Antibody variants against an actinomycete histone H1

A lone histidine sits near one edge of this site on histone H1 from Actinomycetota, a mostly helical surface where acidic and basic side chains surround a leucine-rich patch. The binder is an antibody Fv. Every structure here is a model, and every effect on binding is predicted from modelled interfaces rather than measured.

Target: MQISEQNNDEIIQQLKNISETLGDRALIALKEAHASGESKRPDSERKLTQARRAIEKAISHLISE

Starting design: VH: QVKLVESGGGVVQPGRSLRLSCEASGFNISNHVMHWVRQAPGKGLEWVAVITKRNGITYYADSVKGRFTISRDNSKNTVFMQMDSLRAEDTAVYYCHRRQRLYKKIPDYWGQGTLVTVSS VL: DIQMTQSPSTLSASVGDRVTITCRASQSIADELAWYQQKAGKAPKLLIYKGSILQSGVPSRFSGSGSETDFTLTISSLQPDDVATYYCQQSEIMILTFGQGTKVEIK

Predicted complex (target, then binder):
């Protein structure tokens, strides 16, 4: 129990950092597409957002009782 | 308790500037994506700007791009919006809005809003 | 960008009626949809998030359904306190977009 909580805390923080990076890259992908005249959601943004959602789902499993 | 309190609204002539503030309490703004959303009198909600967490990536609605700047001061736990070259169509109540992350129980928050009126 | 089309624009119903408001996204937003209630002169109030999860303190007569592109807010038995304008919001991408709003009135 105690060992699992210590390991999970560090892992959760690493996942939060990855989630933040994915979110930033997704927004940058939107900005770059719009700057080039494209109004459609680019595939690169969609993939980054899907990856971020998967990471946040993983976080939710690790912090649930 | 999480609270968002906007201030800095007022009545100004077209072409002038205003700076809005959104002071947060109960959380650190540097850990959250923060937005400005506005609502013209009798109209719907319109997204205006976003600033991301640590790296502070910003983006803007086309209607305000080049004129508005979102920023934050972590020491004051405050998000700002500098509004330059104001136009009549910028007249609105401006809300500060925090987005909820998937793994949190508390979904999101809005401030009470601050009114900006741009008229001759 | 992701456009949100909300209907109807105005809805008039009697107390006790079942009310349905729809919201359609121009592309998939998975379940990243929220419903807000706004009364005159007040900030929006969250009712439903993630398409179907009821916010704490919201009456159980409110419910949300749908996913991907088609979402529905339902009020099972309209009450006088429900007179308000309702908005959907997508948050799939960091550029948030809102439906145009549905004004709900009582006959």
């Amino acid at each position: 129990m105690q060992i699992s909580e210590q390991n999970n805390d560090e892992i959760i923080q690493q996942l939060k950092n990855i989630s933040e990076t994915l979110g930033d890259r997704a927004l940058i992908a939107l900005k770059e597409a719009h700057a080039s005249g494209e109004s459609k959601r680019p595939d690169s943004e969609r993939k980054l957002t899907q990856a971020r959602r998967a990471i946040e789902k993983a976080i939710s499993h690790l912090i649930s009782e | 308790q999480v609270k968002l309190v906007e201030s800095g609204g007022g009545v100004v002539q077209p072409g002038r500037s205003l700076r809005l503030s959104c002071e947060a309490s109960g959380f650190n703004i540097s850990n959250h994506v923060m937005h400005w959303v506005r609502q013209a009198p009798g109209k719907g909600l319109e997204w205006v700007a976003v600033i991301t967490k640590r790296n502070g990536i910003t983006y803007y609605a086309d209607s305000v791009k080049g004129r508005f700047t979102i920023s934050r001061d972590n020491s004051k736990n405050t998000v700002f919006m500098q509004m330059d070259s104001l136009r009549a169509e910028d007249t609105a109540v401006y809300y500060c809005h925090r987005r909820q992350r998937l793994y949190k129980k508390i979904p999101d928050y809005w401030g009470q809003g601050t009114l900006v009126t741009v008229s001759s | 960008d992701i456009q949100m089309t909300q209907s109807p624009s105005t809805l008039s119903a009697s107390v006790g009626d079942r009310v349905t408001i729809t919201c359609r996204a121009s592309q998939s937003i998975a379940d990243e949809l929220a419903w807000y209630q706004q009364k005159a002169g007040k900030a929006p109030k969250l009712l439903i998030y993630k398409g179907s999860i009821l916010q704490s303190g919201v009456p159980s007569r409110f419910s949300g359904s749908g996913s991907e592109t088609d979402f529905t807010l339902t009020i099972s038995s309209l009450q006088p306190d429900d007179v308000a304008t309702y908005y959907c919001q997508q948050s799939e991408i960091m550029i948030l977009t809102f439906g145009q709003g549905t004004k709900v009135e009582i006959k």

Numbering runs sequentially along each chain, without an antibody numbering scheme. Initially, heavy CDR-H2 lies along target E20 to H34, heavy CDR-H3 reaches target K16 and E56 to I63, and light CDR-L3 meets target L27, L30, R41 and R53. Each variant is compared with the parent sequence, the best design so far.

1. Heavy K to N at position 53, L to Y at 102 and Y to F at 103 give a predicted gain. In CDR-H2, N53 hydrogen-bonds to target E20, which lysine only rested against. In CDR-H3, position 102 loses steady contact, while F103 keeps target K16 and I59 and trades S60 and I63 for E56. No change can be credited alone, and all three carry forward.

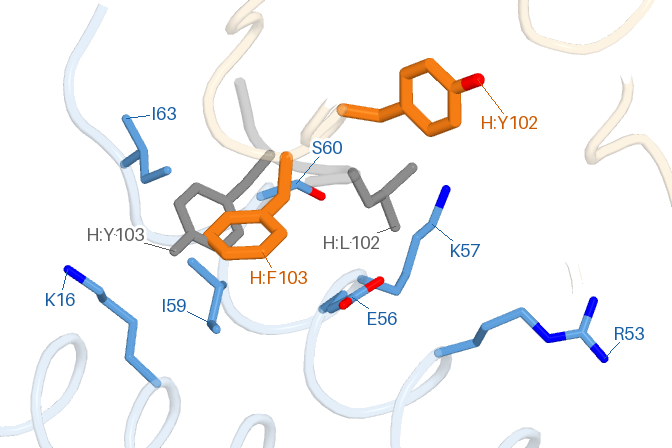
Heavy Y103F and L102Y near target K16, E56 and I59, with old side chains gray, new ones orange and target residues blue. Each close-up shows one of several predicted models, with close polar atoms joined by dashes; the text goes by what most predictions agree on, which may be fewer bonds.

2. With heavy N to R at position 53 and F to D at 103, computed binding goes down sharply. R53 moves its hydrogen bond from target E20 to N17. D103 bonds to target S60 but leaves K16, E56 and I59, perhaps because a short carboxylate cannot replace a broad nonpolar ring.

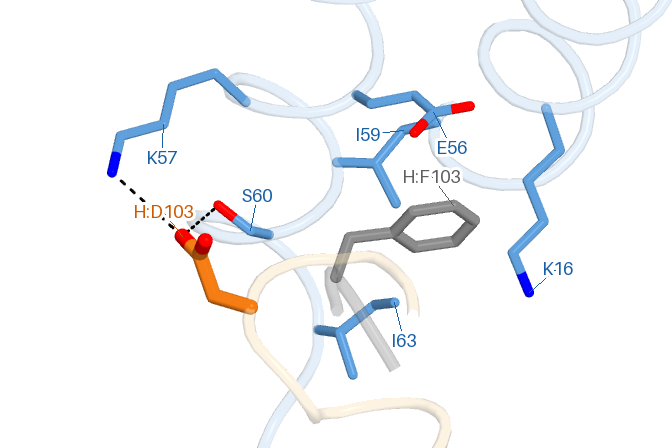
Heavy F103D beside target K16, E56, I59 and S60.

3. Heavy R to L at position 54 and Y to H at 59 leave predicted binding about level. L54 still touches target E20 and T21, without arginine's salt bridge and hydrogen bonds. H59 reproduces tyrosine's contacts with target L27, K31 and H34, suggesting that another polar ring can serve. The parent sequence stays.

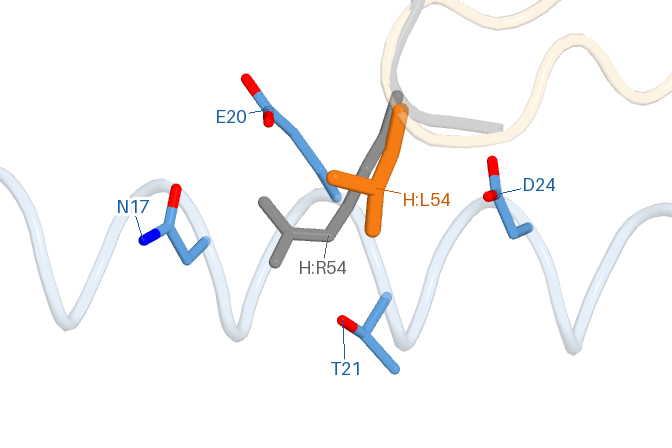
Heavy R54L beside target N17, E20 and T21.

4. Heavy N to R at position 53, alone, is predicted to bind much more weakly. A salt bridge replaces the hydrogen bond to target E20, but neighbouring heavy R54 loses packing against target N17 and T21. A long side chain may disturb this loop despite its complementary charge.

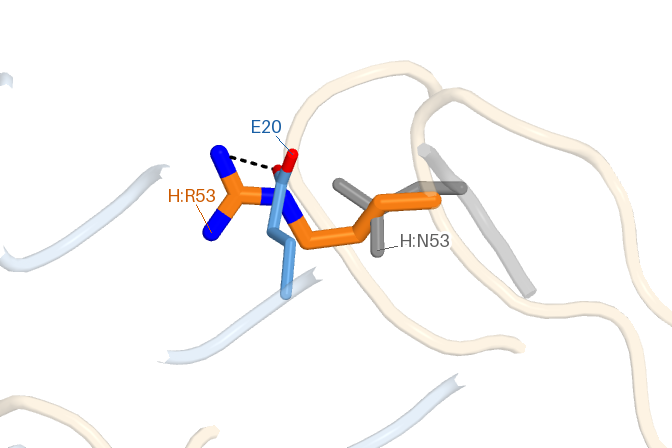
Heavy N53R beside target E20.

5. Heavy T to A at position 52 with F to Y at 103 makes a poorer predicted binder. Alanine lacks the hydroxyl that bonded to target D24, and heavy N55 loses its backbone bond there too. Y103 moves from target K16, E56 and I59 to K57 and S60. Either change could be responsible.

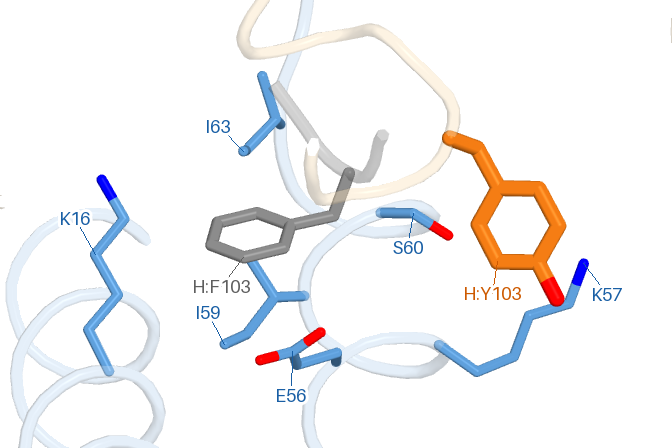
Heavy F103Y among target K16, E56, K57, I59 and S60.

6. Heavy N to Y at position 53 and Y to R at 59 bring a large predicted loss. The pose shifts, with Y53 reaching target K16 and N17. R59 pairs with target D24 and keeps L27 but abandons K31 and H34, while heavy T52 loses its bond to D24. The new contacts apparently cannot repay the disruption.

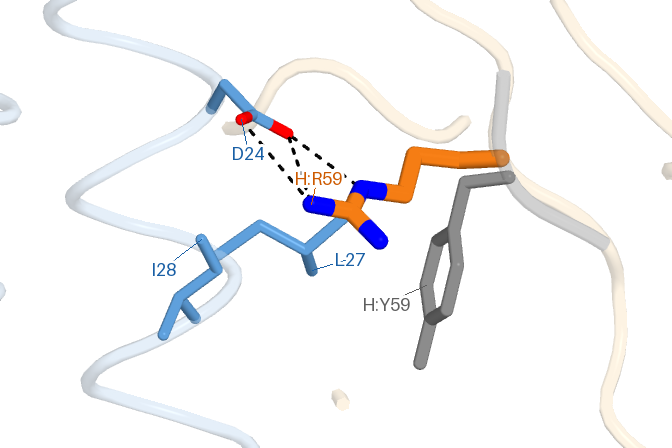
Heavy Y59R near target D24, L27 and I28, with the old binder superposed on the new pose.

7. Computed binding barely moves with heavy F to L at position 103, light E to I at 92 and light M to F at 94. L103 touches only target S60. In CDR-L3, I92 gives up salt bridges to target R41 and R53 for a backbone bond to R52, and F94 exchanges target L27 for R52. Gains and losses may cancel, and none of the changes is kept.

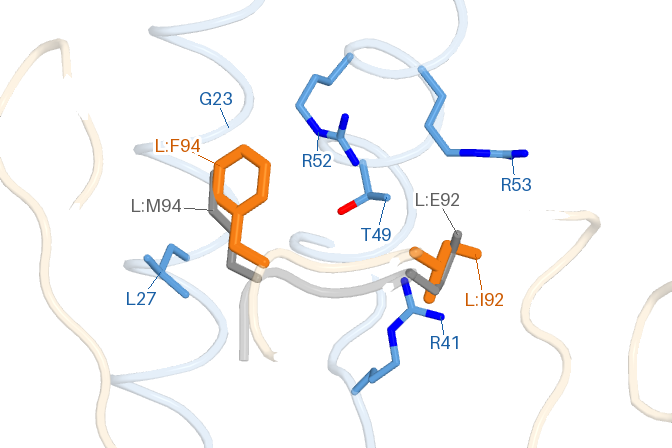
Light E92I and M94F among target G23, L27, R41, R52 and R53.

8. Heavy I to T at position 57, heavy Y to K at 59 and light E to R at 92 are expected to hurt badly. The complex cannot be modelled reliably, so only the old contacts guide us. Heavy I57 covered target D24, L27 and I28, and light E92 paired with target R41 and R53, which would plausibly repel an arginine.

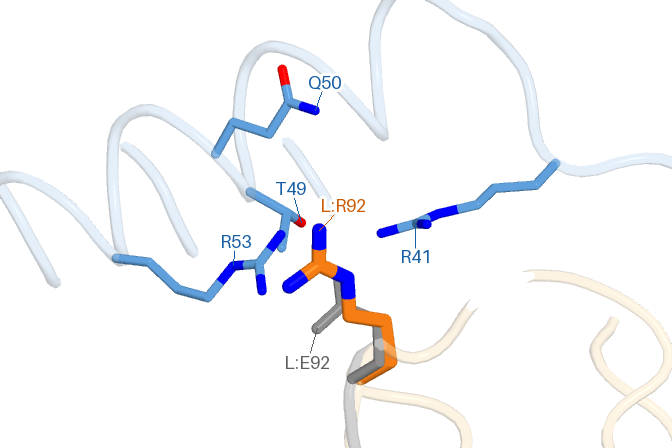
Light E92R near target R41 and R53, with the variant superposed on the earlier pose.

9. Heavy N to M at position 55 is predicted to be roughly neutral. The side-chain hydrogen bond to target D24 becomes a packing contact, while the backbone bond survives. The amide therefore seems dispensable, though the parent sequence keeps it.

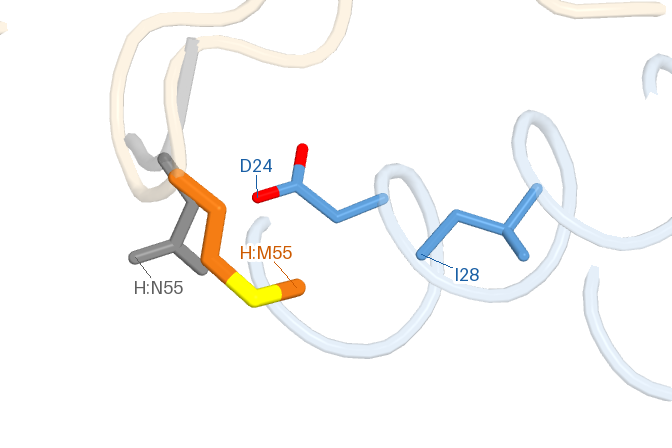
Heavy N55M beside target D24 and I28.

10. Heavy R to I at position 101 and light A to Y at 30 make no clear difference to computed binding. R101 only grazed target E20, and isoleucine finds no steady partner. In CDR-L1, Y30 bonds to target Q50 and leans on R53, which alanine scarcely reached. Extra contacts need not bring a gain, and the parent sequence stands.

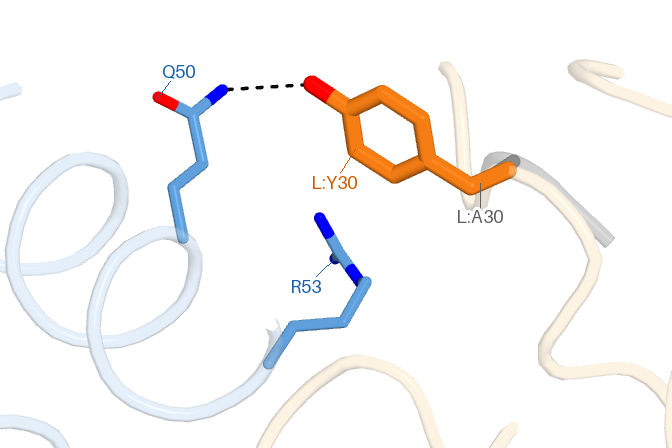
Light A30Y beside target Q50 and R53.

11. Heavy N to F at position 55, heavy Y to R at 59 and light Q to R at 27 make a far poorer predicted binder. No dependable placement emerges. The old residues met target D24, H34 and R41 respectively, so added positive charge near the basic K31 and R41 of the target is one possible cause.

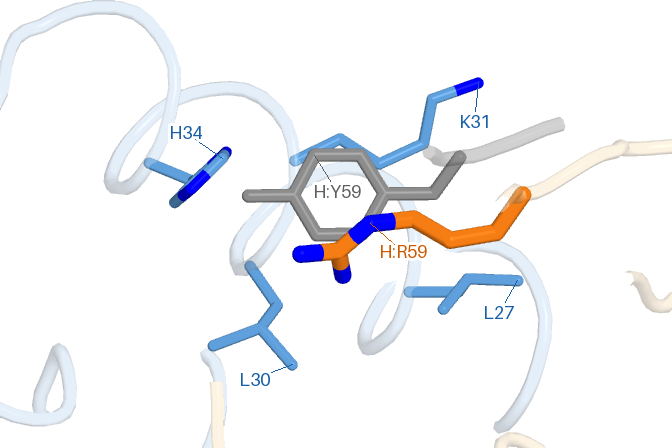
Heavy Y59R with target L27, L30, K31 and H34.

12. Predicted binding holds steady with heavy F to I at position 103, light Q to Y at 27 and light I to F at 95. I103 merely brushes target S60, while heavy Y102 picks up target K16, perhaps compensating. Light Y27 and F95 retain target R41 and L30 respectively. Nothing carries forward.

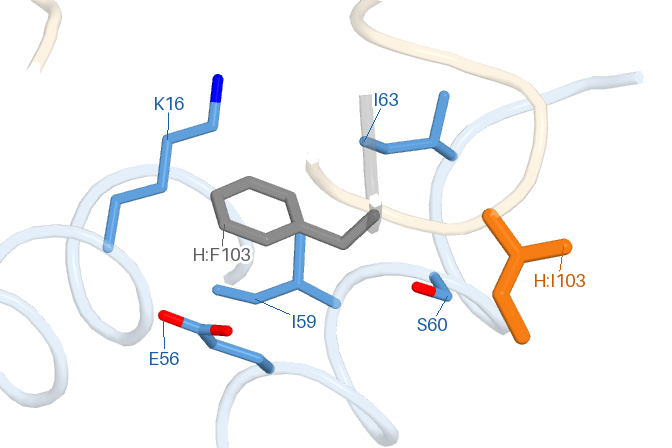
Heavy F103I near target K16, E56, I59 and S60.

13. Light I to F at position 95, by itself, gives a predicted loss. The ring still meets target L30, but heavy Y59 loses packing against target H34, and light E92 against target R41. The extra bulk may unsettle its neighbours, a cost that the accompanying changes in variant 12 perhaps offset.

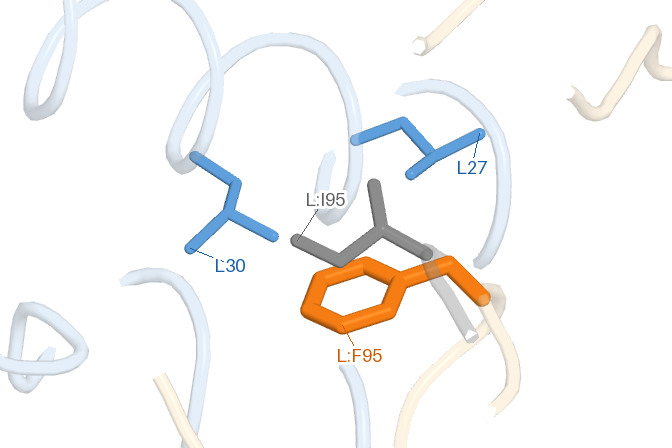
Light I95F beside target L27 and L30.

14. With heavy R to G at position 54 and K to H at 104, computed binding goes up. Glycine surrenders arginine's bonds to target N17, E20 and T21, while heavy N53 settles against E20 and heavy R101 pairs with target E56. H104 has no steady contact but removes a positive charge near target K16. A freer loop or reduced repulsion could explain the gain, and both changes enter the parent sequence.

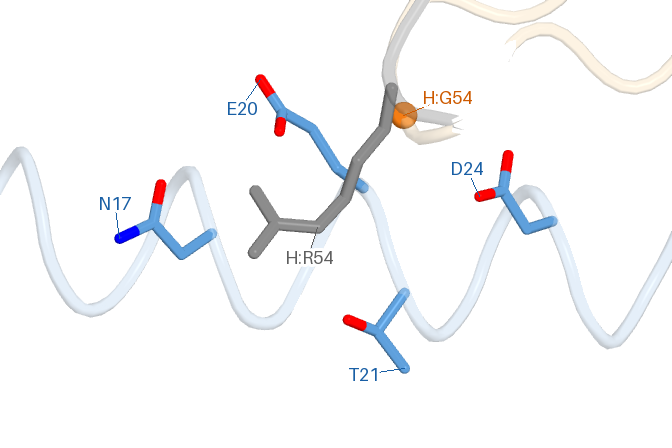
Heavy R54G near target N17, E20, T21 and D24.

15. Heavy Y to F at position 59, light Q to R at 27 and light E to Q at 92 are predicted to weaken binding greatly. The modelled pose is too uncertain to read. Chemically, F59 lacks the hydroxyl for bonding to target H34, R27 adds positive charge near target R41, and Q92 cannot form salt bridges with target R41 and R53. Their shares cannot be separated.

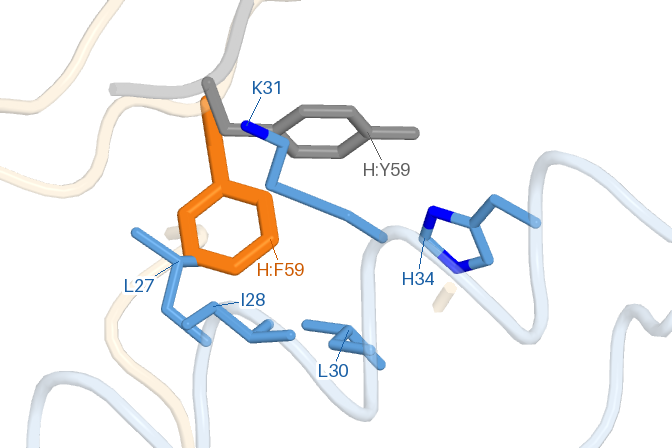
Heavy Y59F near target L27, K31 and H34, with the variant superposed on the earlier pose.

16. Light I to L at position 93 is expected to help. Both isomers touch target L30 and R41, so the local contacts do not explain the gain. Elsewhere, heavy D62 replaces heavy Y59 as hydrogen-bond partner to target H34, and heavy F103 reaches target R53, suggesting a small resettling of the interface. The change is kept.

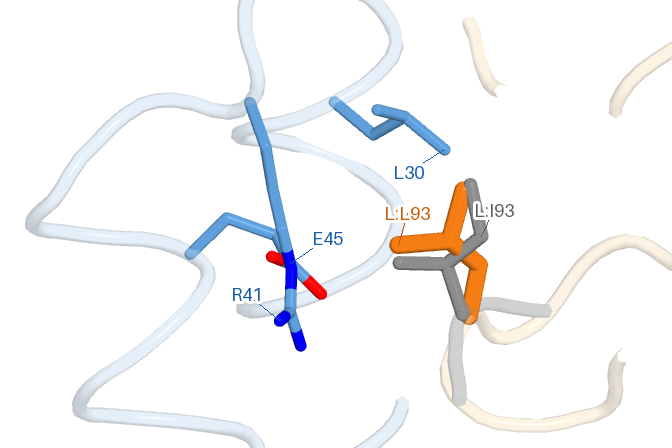
Light I93L beside target L30, R41 and E45.

Variant 16 is the best overall and is predicted to bind far more tightly than the starting design. It carries heavy N53, G54, Y102, F103 and H104, with light L93.

Final design: VH: QVKLVESGGGVVQPGRSLRLSCEASGFNISNHVMHWVRQAPGKGLEWVAVITNGNGITYYADSVKGRFTISRDNSKNTVFMQMDSLRAEDTAVYYCHRRQRYFHKIPDYWGQGTLVTVSS VL: DIQMTQSPSTLSASVGDRVTITCRASQSIADELAWYQQKAGKAPKLLIYKGSILQSGVPSRFSGSGSETDFTLTISSLQPDDVATYYCQQSELMILTFGQGTKVEIK

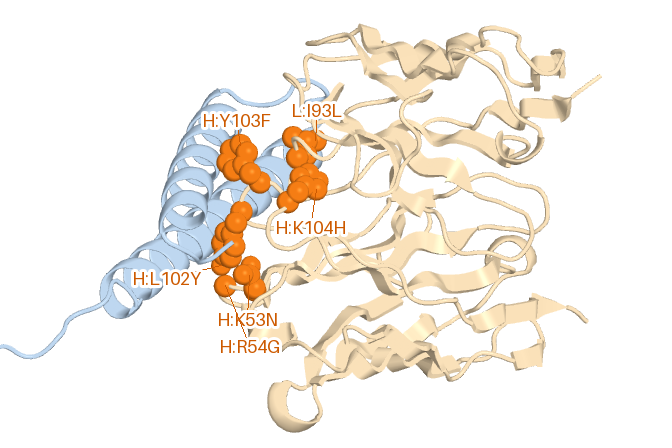
The whole final complex, with the target pale blue, the binder pale orange and side chains that differ from the start as orange spheres.

The predictions favor nonpolar cover for target L27, I28 and L30, supplied by heavy I57, a ring at heavy 59 and aliphatic side chains at light 93 to 95, with leucine preferred to isoleucine at 93. Target E20 and D24 appear to want compact hydrogen-bonding partners, heavy N53 and T52, while heavy 54 can do without a side chain. Aromatic heavy Y102 and F103 cover the helix around target E56, although leucine and isoleucine at 103 are tolerated alongside other changes. Light E92 complements target R41 and R53, but its charge is not shown to be essential.

The clearest things to avoid are arginine at heavy 53 and phenylalanine at light 95, each a predicted loss alone. Lysine or arginine at heavy 59, and arginine at light 27 or 92, are also suspect, though they appear only in combinations.